# Nanobody recognition of a Flavobacteriaceae histidine kinase

The target is a histidine kinase from Flavobacteriaceae, possibly a single domain: MFSIFQELTTNTLKYAKANTIDIQLDVLNECLFFVYEDDGIGFDLSMITLGIGLTNIKNRVENYNGILHIDSKPNRGTNINIEIPLKA

The starting nanobody, numbered sequentially along its chain: QVQLQESGGGLVQAGGSLRLSCAVSGIIDSISYAYWYRQAPGKQRELVAIILSHGSTHYADSAKGRFTISRDNTKNTVYLQMDNLKPEDTAVYYCNARVRGRKYWGQGTQVTVSS

The predicted pose of the binder on its target:
Amino acid sequence: MFSIFQELTTNTLKYAKANTIDIQLDVLNECLFFVYEDDGIGFDLSMITLGIGLTNIKNRVENYNGILHIDSKPNRGTNINIEIPLKA
Amino acid sequence: QVQLQESGGGLVQAGGSLRLSCAVSGIIDSISYAYWYRQAPGKQRELVAIILSHGSTHYADSAKGRFTISRDNTKNTVYLQMDNLKPEDTAVYYCNARVRGRKYWGQGTQVTVSS
């Protein structure tokens, strides 16, 4: 689980050219929320050029019954949200 | 000069309603996601509600069904509608908003629910 967050953060940081980055990990109602936001160069989600790495991360999140959401556009930075239920 | 200002707190009887506002001024970009926290005297600050960048909302069990977080990006404002208030909801409520990787906090607004 932490390796997913670490890999995503590391890869995004290398690409972002950001001045400001925010990362937050919270637990609410036995659900884990990972939030990443930067003010970097962003990327065009309609293009698949970086999709292979993100697809692998999405699949790994889904193996934990989680949800991955990415919002990024060129010159608008990147937002990444991961939600993972913590089952009893 | 970015400023986050909370409003809408006050004294209300049990069963009543309040709407908290969290207005962020001095920004060009939109609020991406926001959190409401609360802290009662002698207790740890607890997360009450989340609104994520794509609009998904999540709540603590103690707030679920009674509280609604929302965001109006035309006004750069986040709201917390609190219905059916209970004395246990008495706390200072804090908004935390994110804009392009920066965090902004307010000073908090007091909510007091009398029996």

All structures and binding effects here are computed, not measured, and may be mistaken.

## CDR3 and its neighbouring loops

The first candidate, Y59->D in CDR2 with G101->P in CDR3, is probably neutral for binding. Position 59 bonds to target N29 through its backbone, which aspartate preserves. Proline exchanges a backbone hydrogen bond to target E37 for packing against T20, perhaps an even trade. The starting design remains the running best.

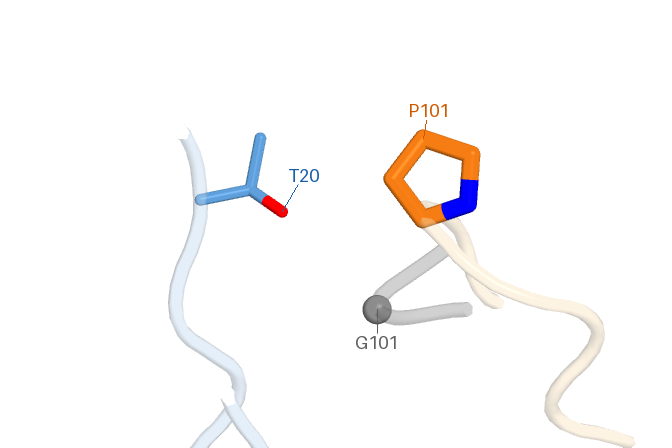
G101->P near target T20, with the old binder overlaid on the new pose; the old side chain is gray, the new orange and the target blue. Here and below, any dashes link polar atoms that lie close in one sampled model; the text counts only contacts that most of the models share.

With R98->H and K103->Q in CDR3, predicted binding is stronger than for the running best. Both old residues form salt bridges with target D22. H98 hydrogen-bonds to it instead, while Q103 only grazes D22 and Q24. These contacts do not explain the gain, though binder S32 and R100 add hydrogen bonds elsewhere. Both substitutions carry forward.

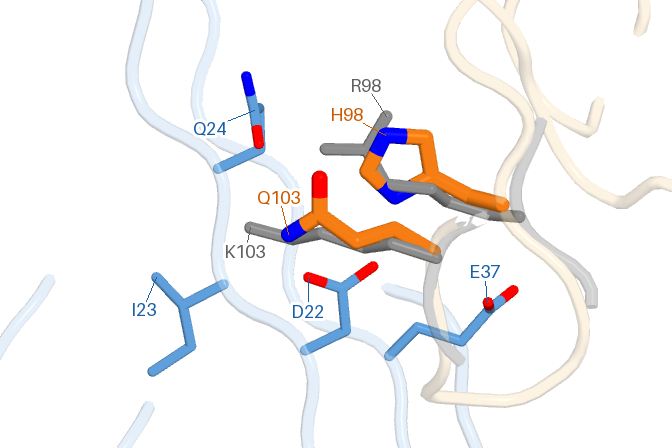
R98->H and K103->Q with target D22, Q24 and E37.

Applied to this binder, Y33->N in CDR1 and R100->Y are predicted to be beneficial. Y33 contacts target D22, V35 and E37, whereas N33 hydrogen-bonds to N79 and N81, pairing amide with amide. Y100 hydrogen-bonds to target D71 and R76 and lies against them, T78 and N79. Removing a positive charge beside R76 may also help. The pair is adopted, with the credit undivided.

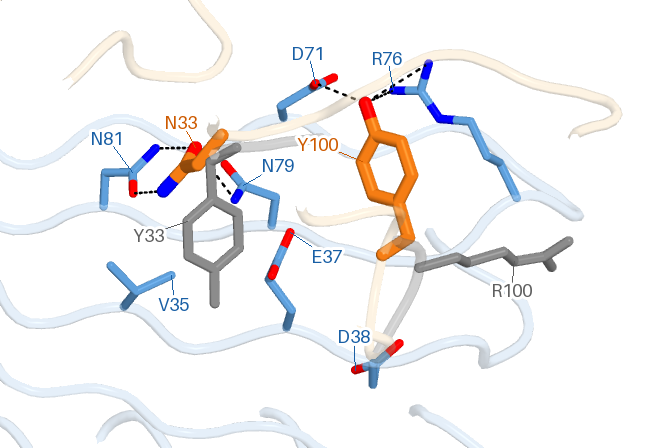
R100->Y and Y33->N with target D71, R76, N79 and N81.

## CDR2 and the CDR3 turn

The candidate with L52->Y in CDR2 and G101->L has much lower predicted affinity than the running best. Tyrosine turns packing on target E83 into a hydrogen bond. Leucine presses against target T20 and E37 through D39, which glycine only skirts. A greasy side chain may suit this acidic patch poorly, and binder N33 loses its bond to target N79. Neither substitution is kept.

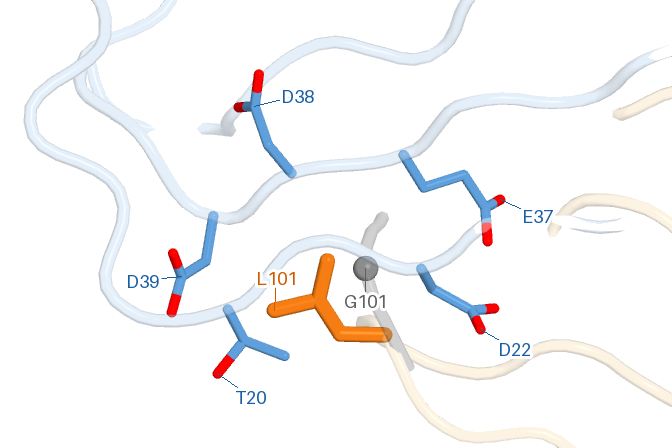
G101->L with target T20, E37, D38 and D39.

For G101->P with R102->K, predicted binding persists essentially unchanged. Proline rests on target T20, D38 and D39, while lysine abandons the salt bridge that R102 makes with D39. That bridge may be dispensable, or the new packing may offset its loss. The running best stands.

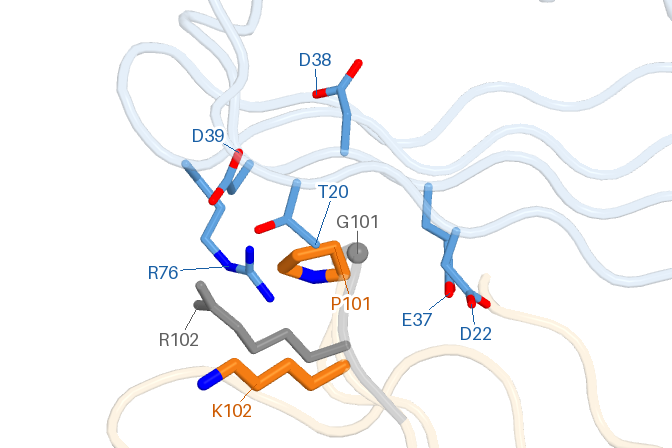
G101->P and R102->K with target T20, D38 and D39.

Introducing N33->D and Y100->N sharply lowers predicted affinity. Aspartate retains the hydrogen bonds to target N79 and N81 but brings negative charge close to E37. Asparagine gives up the tyrosine's hold on target D71 and R76 and merely brushes D39. Repulsion and lost packing could both contribute, and the pair is dropped.

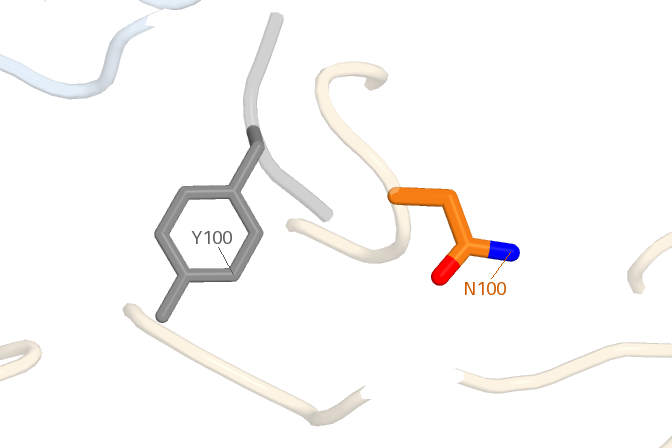
Y100->N, with the old binder overlaid on the new pose and no target residue near enough to draw.

S30->A in CDR1 with L52->E is probably neutral for binding. S30 has only a glancing contact with target R76 to lose. Glutamate packs on target N81 as leucine does, and its closeness to the like-charged E83 brings no evident net penalty. The running best is retained.

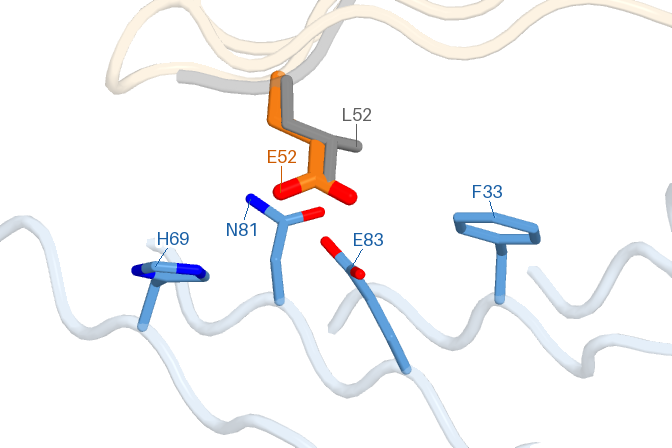
L52->E with target N81 and E83.

## CDR1 and CDR3 across the strands

With Y35->P in CDR1 and Y100->N, predicted binding is far weaker than for the running best. Y35 sits lightly by target Q24, D26 and V35; proline makes no lasting contact and may distort the binder's strand. N100 again forfeits the contacts around target R76. Its presence in both steep declines casts suspicion on it without isolating it. Both are discarded.

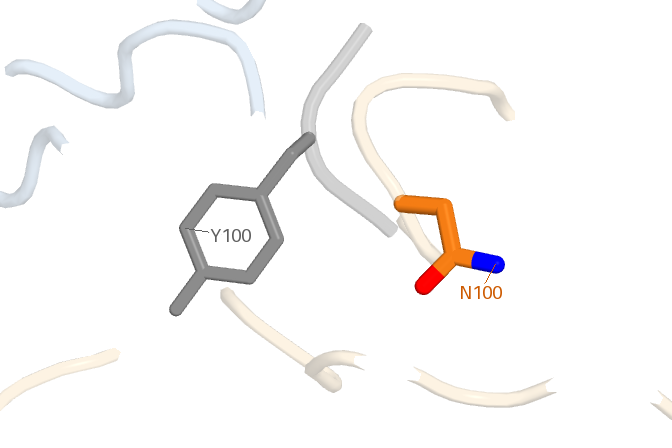
Y100->N in the new pose with the old binder superimposed, and no target residue within drawing range.

Together, H98->R, Y100->R and Q103->E are predicted to be detrimental. R98 restores the salt bridge to target D22 but loses the histidine's contacts with E37. R100 bonds to the target's backbone while putting positive charge beside R76. E103 loses the hydrogen bonds that Q103 now makes to target D22 and Q24. The recovered bridge apparently cannot compensate, and none is kept.

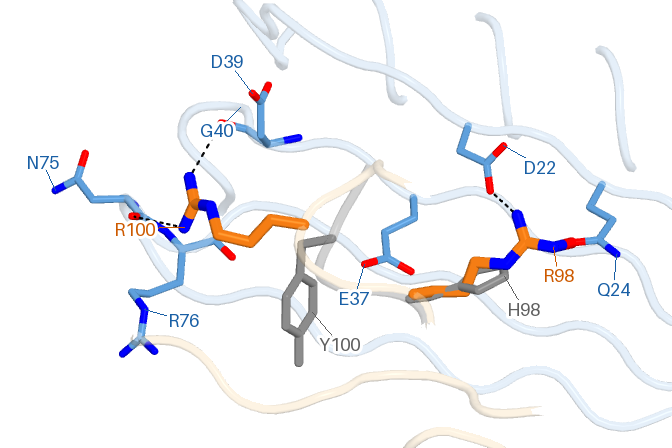
Y100->R and H98->R with target D22, Q24, E37 and R76.

The candidate carrying D29->S and N33->T in CDR1, plus Q103->E, has much lower predicted affinity. Serine gives up a salt bridge to target R76. Threonine packs on target V35 and keeps the bond to N79, but not that to N81. Glutamate replaces a hydrogen-bonding amide with a like charge beside target D22, a plausible liability. The running best is unchanged.

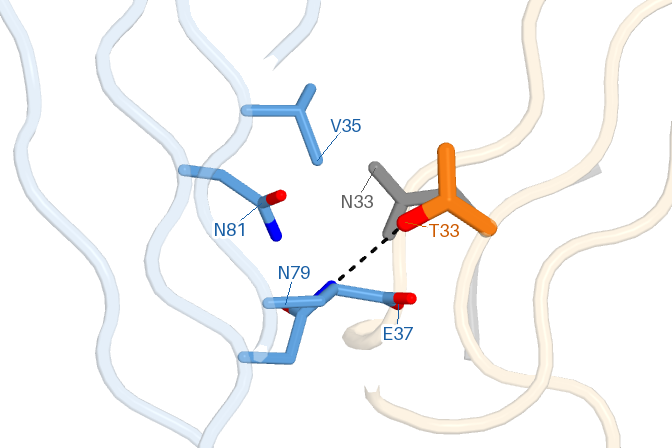
N33->T with target V35, N79 and N81.

For Y35->S with G101->S, predicted binding deteriorates relative to the running best. S101 adds packing and hydrogen bonds to the backbone of target T20 and D39. S35, however, has no stable contact, and binder L47 and I50 lose packing on target D26 and L28. The tyrosine may support these neighbours. The candidate is set aside.

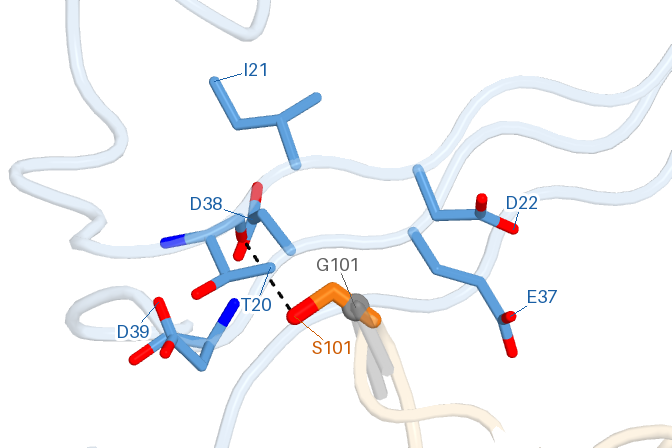
G101->S with target T20, E37, D38 and D39.

## The CDR2 edge and position 101

Introducing D29->S, with S53->E and Y59->T in CDR2, raises predicted affinity. Position 29 releases target R76, and E53 forms a salt bridge with it instead. E53 surrenders the serine's hydrogen bonds to target N79 and N81, but packs on N79 and D71 despite the latter's like charge. T59 firms a faint contact with target N29 into a backbone bond. All three enter the running best. D29->S also appears in an earlier decline, so its effect seems to depend on its company.

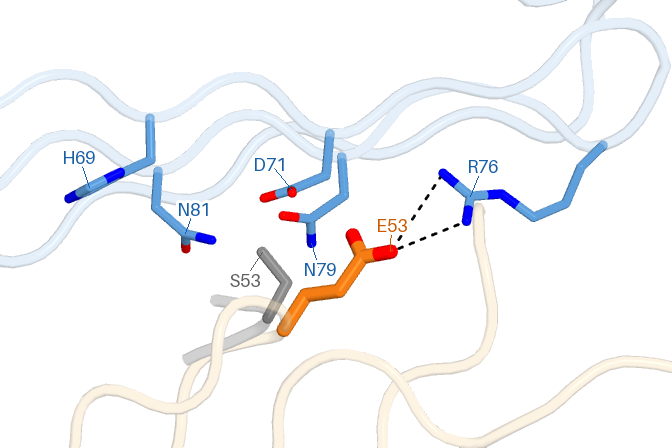
S53->E with target D71, R76 and N79.

H54->P in CDR2 with G101->H probably makes a much worse binder. Proline still touches target H69 but cannot keep the hydrogen bond to it. H101 trades the glycine's backbone bond to target T20 for one to the R76 backbone, and lies against D38, D39 and G77. Either change could unsettle its loop, and neither is kept.

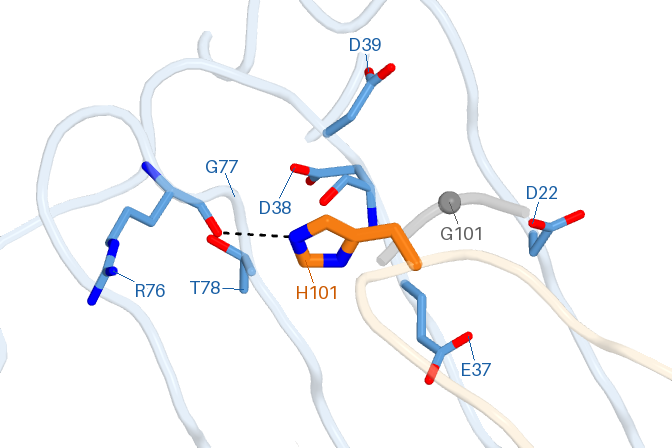
G101->H with target D38, D39, R76 and G77.

With S32->K in CDR1, L52->Y and G101->K, predicted binding is far weaker than for the running best. K32 swaps the serine's hydrogen bond to target E37 for one to the R76 backbone, and Y52 again bonds to E83. K101 loses the bond to target T20 and touches D39 without a salt bridge. Adding positive charge near acids is apparently not enough, and the candidate is dropped.

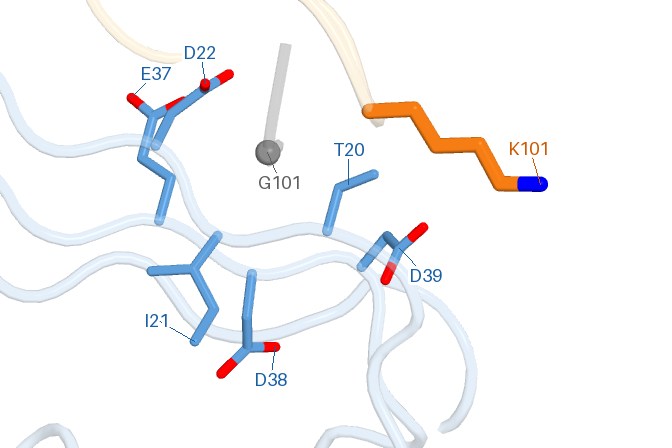
G101->K with target T20 and D39.

Applied together, S32->F, E53->V and G101->Y are predicted to be strongly detrimental. Phenylalanine cannot hydrogen-bond to target E37, and valine cannot form the salt bridge with R76. Y101 packs along target E37 through D39 and bonds to the R76 backbone, but lets go of T20. The lost polar pairings may outweigh the added surface. The running best stays.

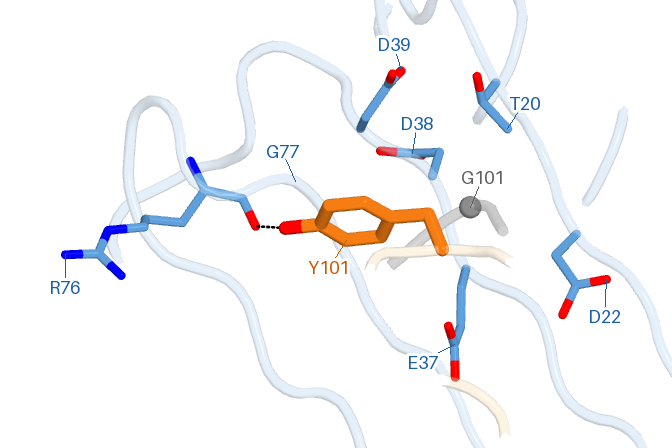
G101->Y with target E37, D38, D39 and R76.

## Positions 35 and 100

The candidate with Y35->W and Y100->F has lower predicted affinity than the running best. Tryptophan keeps the packing on target Q24, adds V35 and hydrogen-bonds to D26. Phenylalanine retains a backbone bond to target E37 but leaves R76 and N79 for D39, and binder E53 loses its bridge to R76. The tyrosine hydroxyl may help organize this cluster. The pair is not adopted.

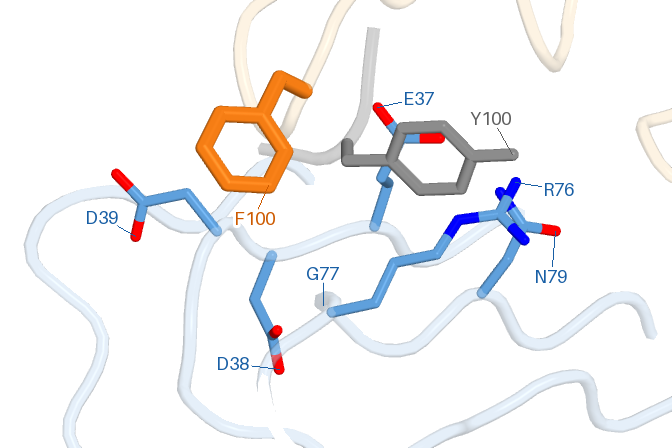
Y100->F with target E37, D39, R76 and N79.

For Y35->G, I50->T in CDR2 and Y100->M, predicted binding deteriorates sharply. Glycine gives up target Q24, and threonine loses most of the isoleucine's hydrophobic contact with L28 and F33. Methionine, like phenylalanine, moves from target R76 and N79 to D39. Packing thins at several sites at once, which probably explains the decline. None is kept.

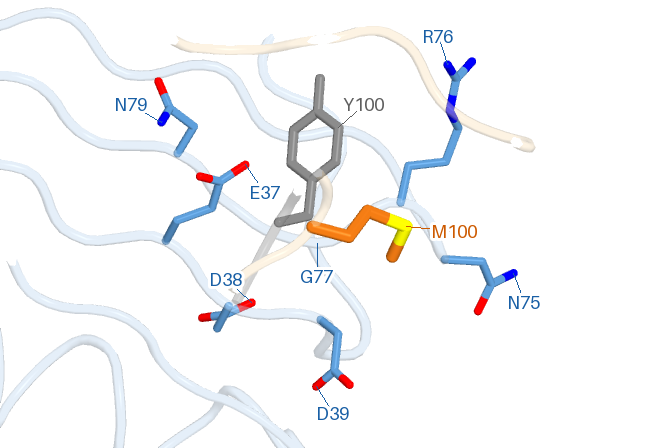
Y100->M with target E37, D39, R76 and N79.

## The interface as a whole

The best design overall combines D29->S, Y33->N, S53->E, Y59->T, R98->H, R100->Y and K103->Q. It is predicted to bind far better than the start, with a confidently modelled interface.

Its sequence is: QVQLQESGGGLVQAGGSLRLSCAVSGIISSISNAYWYRQAPGKQRELVAIILEHGSTHTADSAKGRFTISRDNTKNTVYLQMDNLKPEDTAVYYCNAHVYGRQYWGQGTQVTVSS

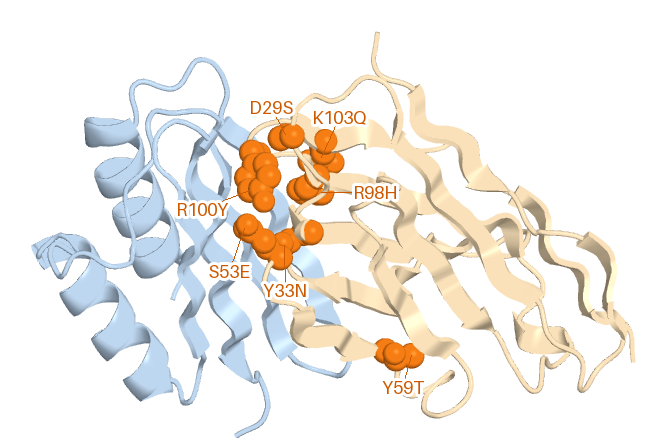
The final complex, with the target pale blue, the binder pale orange and side chains that differ from the start as orange spheres.

The predictions favor hydrogen-bonding side chains across this target's polar strands, though every substitution is judged in combination. Binder H98 and Q103 suit target D22 and Q24, S32 meets E37, and N33 pairs with N79 and N81. Around target R76, they favor tyrosine at binder position 100 and glutamate at 53. The hydrophobic patch at target L28 and F33 is covered by binder L47, I50 and H58. Binder Y35 and Y37 engage target Q24, H54 meets H69, and positions 59 and 61 hold N29.

Glycine is the safest choice at binder position 101, with proline apparently tolerated. The predictions disfavor candidates with bulky residues there or at 32, acids at 33 or 103, or any tested replacement for Y35 or Y100. More contacts or salt bridges do not by themselves bring stronger predicted binding.